User: What surface does this nanobody cover on its target, the putative Smr domain-containing protein from Termititenax?

Target: MLKIKRFDLHPYRPTVDEALVLVEQALLSAKRRGCKAVKIIHGCGKIRAELPEFLRGRYKFCAGDKFELFAEEGRAILTACPELAKDRDFNKYNAGITVVAL

Starting binder: QVQLQESGGGSVQAGGSLTLSCAASGYTGRINFWGWFRQAPGKENEGVAAILIAVDYITYADSVKGRFTISRDNAKDTVYLRMNSLKPEDTAIYYCASIFIDPRGGDYYLYWGQGTQVTVSS

Predicted starting complex, target first:
């Protein structure tokens, strides 16, 4: 079973509202399949700007540029899912992704 | 009550070495994270070195790689920071931080020590 699911929004060319629907569907599907986390690939535009508010209060998450042990968000996500320390984007400050713990 | 106690700070000439220690006591559960952070006068707190215990992952700030070594002694609930080739830029208050995971509910708590001063003279 995959512990970390990758979900790339770019092939869909979504509007912000479409992206949020796709993200919700991907998170619910991954949770039902028993995944531990989802890495959402969204780029550095409006989706990145809007995604935190959509996730806040619903999921523990970490922006890609905070995906490291010296940031509070990074420590929280890695405490929830330590296997994320093996992800190739860990410590890479990739602002085009968001990591969500399930 | 949980306590983190740093020791080993002091004054040293540039090029010298110091080893910091941080001992944890008064906690329940298990330690999942050790971190060393520092704050120089007029600057923000910055990460120096850390261990994520569950996957045995160790990381360092770029500015200290090759000079500093983090290690731990599980039997003593202690983390260490060995600092070699010290520079005046390393002058700061050094803080230990730890995350304890509650054995009953899986909740976790972050705690900080009081800090220990390191001063490096040129």
């Amino acid at each position: 079973m995959l512990k970390i699911k990758r979900f790339d929004l770019h092939p869909y060319r979504p509007t912000v509202d479409e992206a949020l629907v796709l993200v919700e569907q991907a998170l619910l599907s991954a949770k039902r399949r028993g995944c531990k986390a989802v890495k959402i690939i969204h780029g550095c535009g409006k989706i990145r700007a809007e995604l935190p508010e959509f996730l806040r209060g619903r999921y523990k998450f970490c922006a890609g540029d905070k995906f490291e042990l010296f940031a509070e968000e990074g420590r929280a996500i890695l405490t929830a899912c330590p296997e994320l320390a093996k992800d190739r984007d860990f410590n890479k400050y990739n602002a085009g992704i968001t990591v969500v713990a399930l | 009550q949980v306590q983190l106690q740093e020791s080993g700070g002091g004054s040293v000439q540039a090029g010298g070495s110091l080893t910091l220690s941080c001992a944890a006591s008064g906690y329940t559960g298990r330690i999942n994270f050790w971190g060393w952070f520092r704050q120089a006068p007029g600057k923000e707190n910055e990460g120096v070195a850390a261990i994520l215990i569950a996957v045995d992952y160790i990381t360092y700030a770029d500015s200290v790689k090759g000079r500093f070594t983090i290690s731990r002694d599980n039997a003593k609930d202690t983390v260490y920071l060995r600092m070699n080739s010290l520079k005046p830029e390393d002058t700061a208050i050094y803080y230990c931080a730890s995350i304890f995971i509650d054995p009953r509910g899986g909740d976790y708590y972050l705690y900080w020590g009081q800090g220990t001063q390191v001063t490096v003279s040129s």

Reply: It covers a largely hydrophobic patch, formed by helical target residues R75, L78, T79, P82 and A85 and loop residues L69, F70 and F90. The binder meets it with F33 in CDR1, framework F37, much of CDR2, and I99 and Y108 in CDR3. Numbering is sequential along each chain, without an antibody scheme. Structures and binding changes alike come from a model's prediction of each interface, not from measurement.

User: Binder F33 rests against target L69 and R75. How does F to A at position 33 look for binding?

Reply: Very poor; predicted binding deteriorates sharply, and the variant cannot be placed reliably on the target. The ring probably supplies packing that a methyl group cannot. The starting design remains the parent, the best so far.

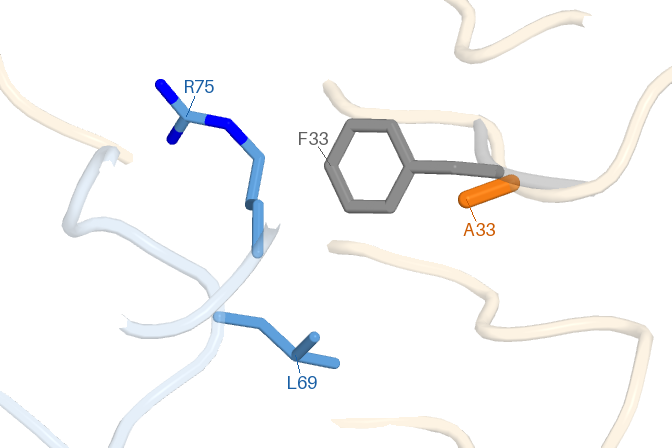
F to A at position 33, overlaid on the parent's pose, with the old side chain gray, the new one orange, and target L69 and R75 blue. Each close-up shows one of several predicted models, with close polar atoms joined by dashes; only those that persist from model to model count as bonds in the text.

User: Binder I99 touches target R75. Would the variant with I to N at position 99 be a stronger or a weaker candidate?

Reply: Stronger, by the prediction, and it becomes the parent. N99 only grazes target T79, but binder N32 gains a hydrogen bond to T79, while binder A50 and L52 reach target F70 and L69, respectively. The benefit may come from how the neighbors settle.

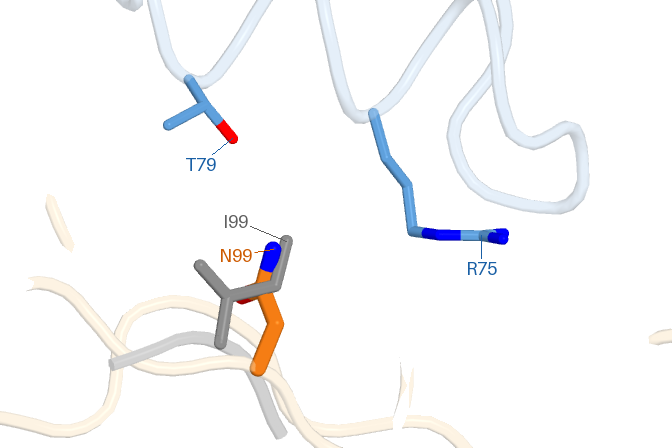
I to N at position 99, with target R75 and T79.

User: In CDR2, V55 lies against target P82. Is this binder improved by V to L at position 55?

Reply: It appears not; modelled binding worsens, so valine stays. Leucine still meets P82, but binder Y57 loses a hydrogen bond to target N91. The longer side chain may nudge CDR2 out of position.

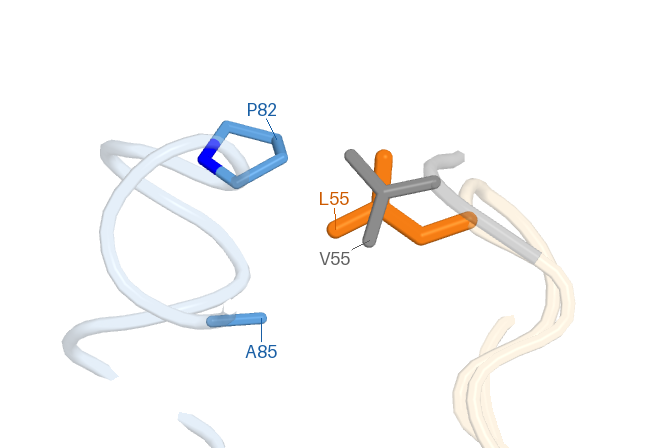
V to L at position 55, with target P82 and A85.

User: N32 in CDR1 hydrogen-bonds to target T79. How would N to G at position 32 change the binder's engagement?

Reply: It strengthens predicted engagement, and the edit is carried forward. Glycine hardly contacts T79, but binder N99 now hydrogen-bonds to it, and binder Y108 reaches target A80. Binder A50 loses target L69, and binder T59 loses a hydrogen bond to target N91. Removing the side chain plausibly gives CDR3 room against the helix.

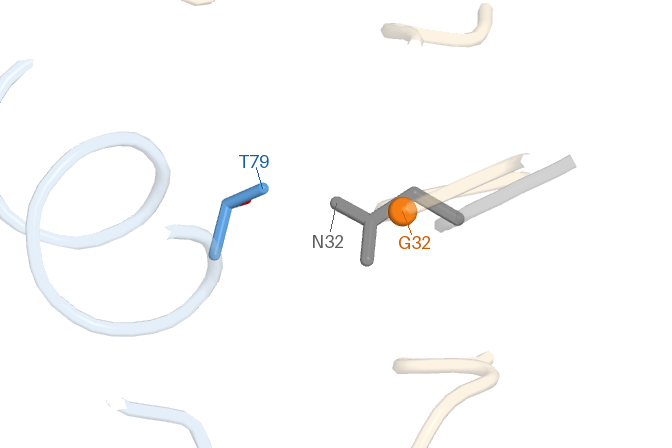
N to G at position 32, with target T79.

User: Binder Y108 spans target K60, A76, T79 and A80. Should I expect Y to H at position 108 to leave binding intact, or change it?

Reply: Expect a change for the worse, so the parent stands. Histidine hydrogen-bonds to K60 and keeps T79, but gives up A76 and A80. In this parent, the smaller ring seems to cover the helix less well.

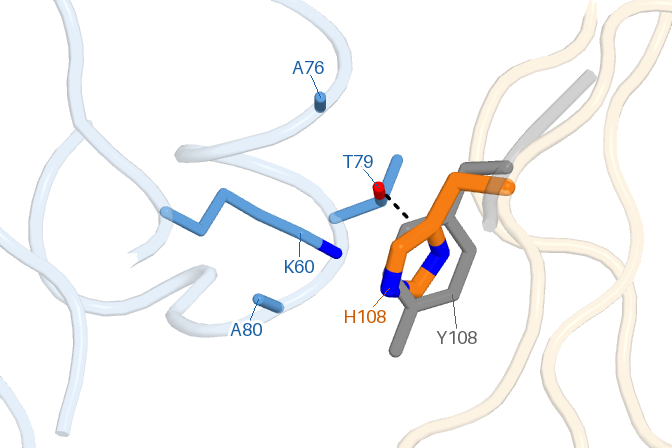
Y to H at position 108, with target K60, A76, T79 and A80.

User: Binder F33 now contacts target L69, F70 and R75. How does F to K at position 33 look?

Reply: Very poor; computed binding falls steeply, and no dependable bound arrangement emerges. Lysine would put a positive charge beside hydrophobic residues and an arginine, a likely mismatch on top of losing the ring. F33 stays.

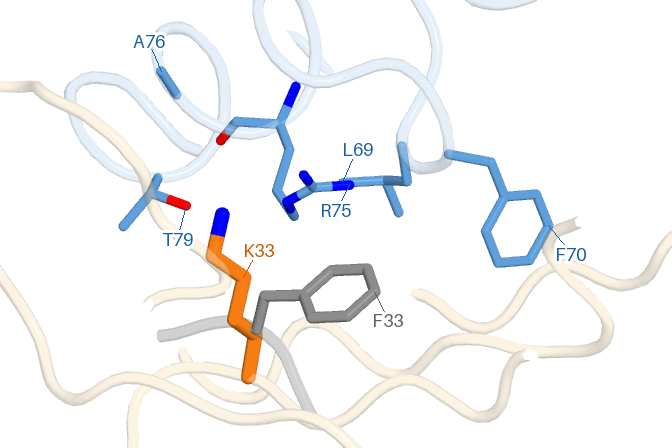
F to K at position 33, overlaid on the parent's pose, with target L69, F70, R75, A76 and T79.

User: Binder N99 hydrogen-bonds to target T79. Would N to T at position 99 make a stronger or a weaker candidate?

Reply: Much weaker, the prediction suggests, and the edit is dropped. Threonine keeps the hydrogen bond and adds packing against T79, while binder Y57 loses target A85. These contacts do not explain so large a decline.

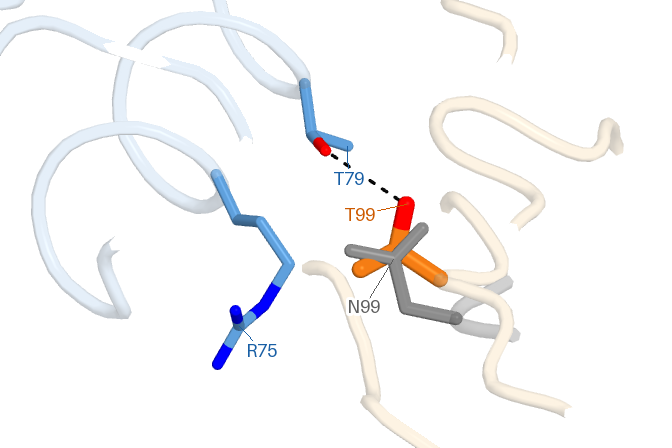
N to T at position 99, with target R75 and T79.

User: L110 in CDR3 leans on target R75. Is the binder improved by L to A at position 110?

Reply: It appears not; predicted binding is about the same, and the parent is kept. Alanine makes no lasting contact, and binder Y57 loses target A85. However, binder F37 reaches R75, binder N99 hydrogen-bonds to that arginine's backbone, and binder A50 regains target L69, which may compensate.

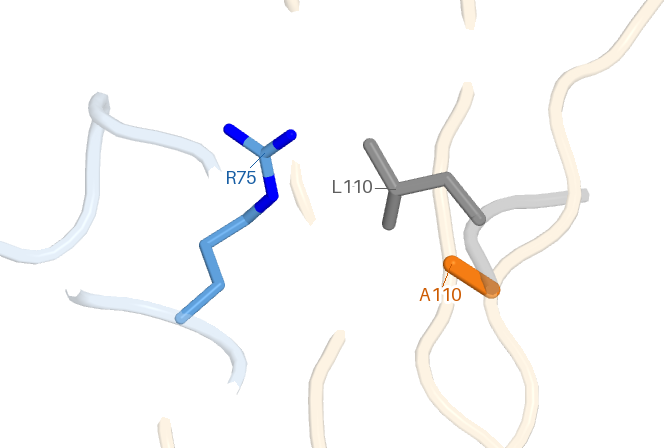
L to A at position 110, with target R75.

User: Binder Y57 touches target L69, A85 and F90 and hydrogen-bonds to N91. Binder T59 meets target L69 and F70, and binder I101 meets target T79. How would Y to T at position 57, T to G at position 59 and I to T at position 101 together change engagement?

Reply: They weaken modelled engagement, and none is kept. T57 retains only A85 and F90, while G59 and T101 just brush their former partners. Smaller side chains probably leave the patch less covered, though no single edit can be blamed.

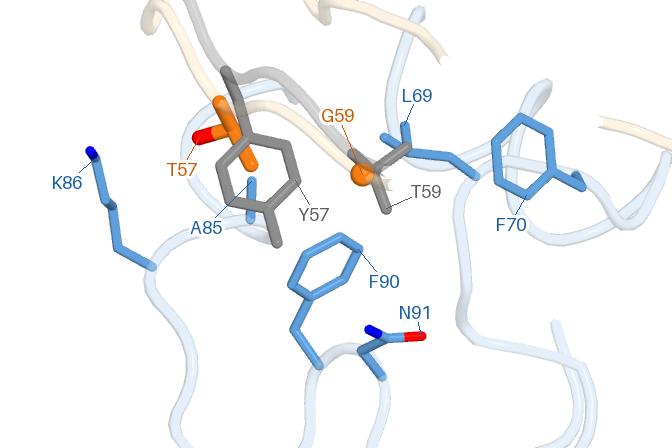
Y to T at position 57 and T to G at position 59, with target L69, F70, A85, K86, F90 and N91.

User: Binder Y108 still covers target K60, A76, T79 and A80. Should I expect Y to E at position 108 to leave binding intact, or change it?

Reply: Change it, for the worse in the prediction, so tyrosine stays. Glutamate forms a salt bridge with K60 but loses the helix contacts. The charge pair apparently cannot replace a ring lying against the helix.

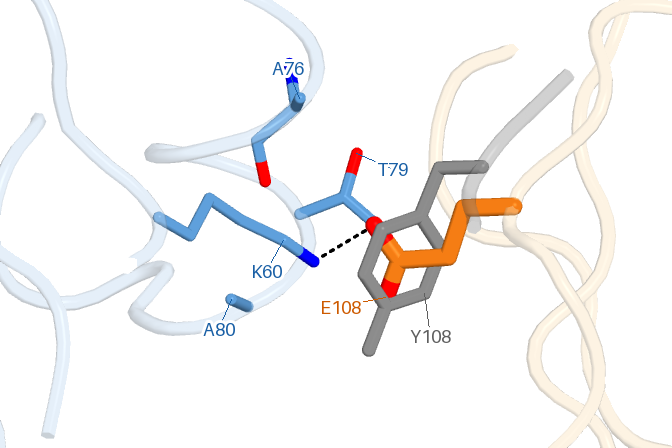
Y to E at position 108, with target K60, A76, T79 and A80.

User: Given binder N99's hydrogen bond to target T79, how does N to Y at position 99 look for binding?

Reply: Very poor; predicted binding deteriorates greatly, and the parent stands. Tyrosine contacts target R75, A76 and T79 without that bond. Binder Y108 trades packing on T79 for a hydrogen bond to the backbone of A76, and binder L110 loses R75. The bulky ring may displace its CDR3 neighbors.

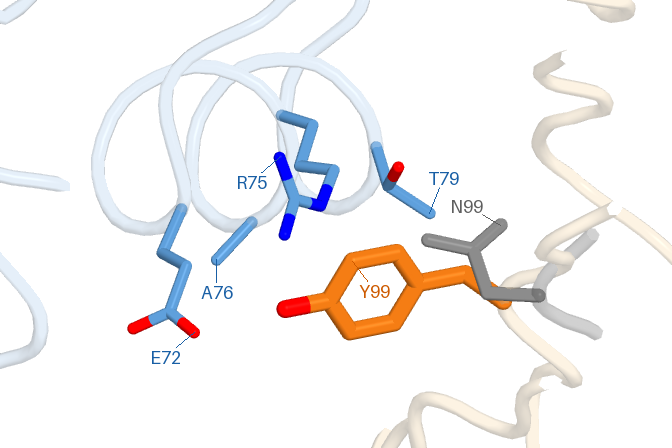
N to Y at position 99, with target E72, R75, A76 and T79.

User: Binder L110 sits against target R75. Would L to E at position 110 give a stronger or a weaker candidate?

Reply: Neither; it is predicted to be roughly equivalent, so the parent is unchanged. Glutamate keeps the packing and adds a salt bridge to R75, but lies near the target's negatively charged E72. Attraction and repulsion may cancel, or this position may simply matter little.

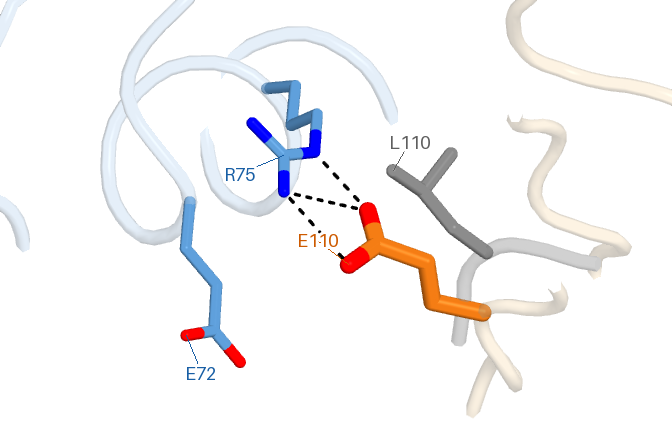
L to E at position 110, with target E72 and R75.

User: Binder L52 touches target L69, L78 and P82. Binder Y108 covers target K60, A76, T79 and A80, and binder L110 meets target R75. Is the binder improved by combining L to F at position 52, Y to W at position 108 and L to I at position 110?

Reply: It appears not; computed binding is far worse, and the variant is set aside. F52 adds target A85, but W108 keeps only A76, and I110 scarcely reaches R75. Binder V55 and Y57 lose target P82 and A85, respectively. The larger rings may crowd the interface, although the edits' effects cannot be separated.

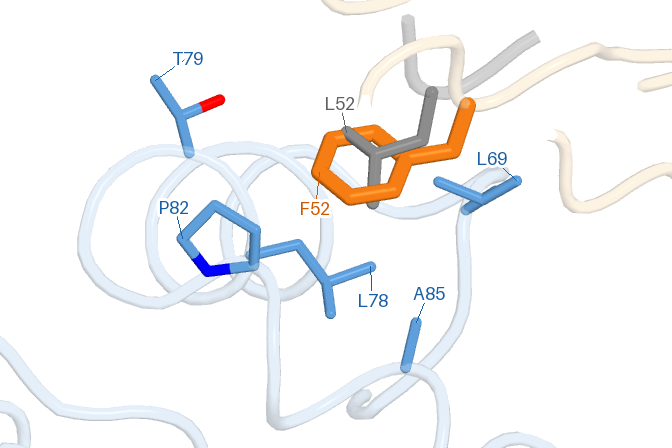
L to F at position 52, with target L69, L78, T79, P82 and A85.

User: How would N to G at position 99, removing the side chain that hydrogen-bonds to target T79, change engagement?

Reply: It greatly weakens predicted engagement, so the parent stays. Glycine has no persistent target contact. Binder A50 trades target F70 for L69, and binder Y57 and Y108 lose target A85 and A80, respectively. A side chain here may help hold CDR3 in shape.

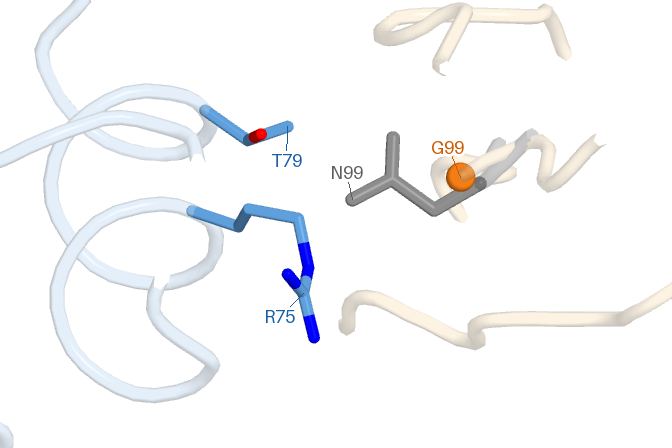
N to G at position 99, with target R75 and T79.

User: Binder N99 bonds to target T79, binder Y108 spans target K60, A76, T79 and A80, and binder L110 touches target R75. Should I expect N to I at position 99, Y to H at position 108 and L to A at position 110 together to leave binding intact, or change it?

Reply: Expect a change for the better; this variant becomes the parent. I99 nestles against R75 and T79, H108 meets T79 and A80, and A110 has no stable contact. Binder A50 regains target L69, while binder Y57 loses target A85. Alone, the histidine edit is unfavorable and the alanine edit neutral, and isoleucine trails asparagine in the starting design. The gain therefore seems to depend on how these residues fit together, perhaps helped by binder G32.

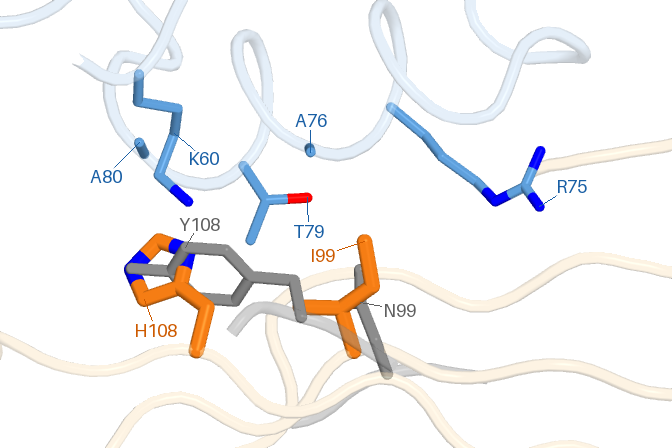
Y to H at position 108 and N to I at position 99, with target K60, R75, A76, T79 and A80.

User: I101 in CDR3 rests on target T79. How does I to G at position 101 look for binding?

Reply: Unremarkable, with predicted binding essentially unchanged, so the parent is retained. Glycine makes no consistent contact and binder H108 loses T79, but binder L52 picks it up, possibly offsetting the loss.

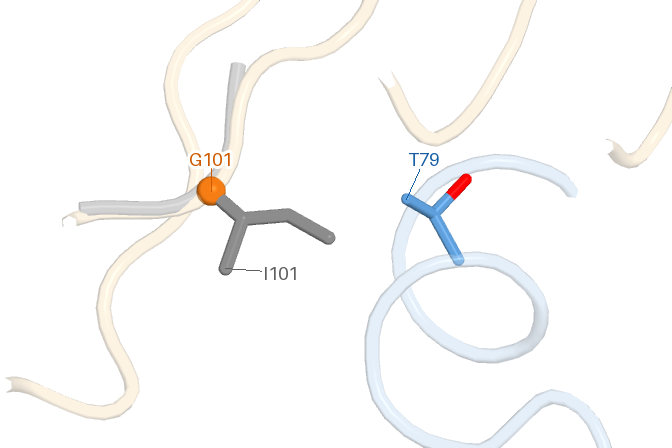
I to G at position 101, with target T79.

User: Which design comes out best overall?

Reply: The one carrying N to G at position 32, Y to H at position 108 and L to A at position 110, with position 99 back at isoleucine. It is predicted to bind far better than the start, and its interface is modelled with confidence.

Final binder: QVQLQESGGGSVQAGGSLTLSCAASGYTGRIGFWGWFRQAPGKENEGVAAILIAVDYITYADSVKGRFTISRDNAKDTVYLRMNSLKPEDTAIYYCASIFIDPRGGDHYAYWGQGTQVTVSS

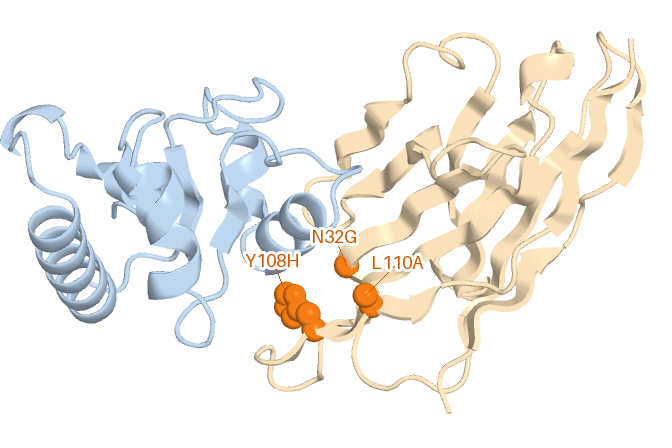
The whole final complex, with the target pale blue, the binder pale orange, and side chains that differ from the start as orange spheres.

User: What does this target want from a binder?

Reply: The predictions favor hydrophobic cover over target L69, F70, L78 and P82 and along the side chain of R75. Binder F33 appears central, alongside aromatic F37 and the compact CDR2 residues A50, L52, A54 and V55. Binder Y57 and T59 extend that cover over the target's loops, with the tyrosine hydrogen-bonding to target N91.

Around target T79 and A80, they favor a matched set on the binder: glycine at 32, isoleucine at 99 and histidine at 108, accompanied by alanine at 110. With Y108 and L110 present, asparagine is the preferred residue tried at 99. Positions 101 and 110 tolerate the single edits tried.

The predictions argue against alanine or lysine at 33, leucine at 55, and threonine, tyrosine or glycine at 99. They also disfavor the combinations that shrink 57 and 59 or enlarge 52 and 108. Salt bridges to target K60 or R75 bring no predicted gain, so well-fitted packing looks more valuable here than added charge.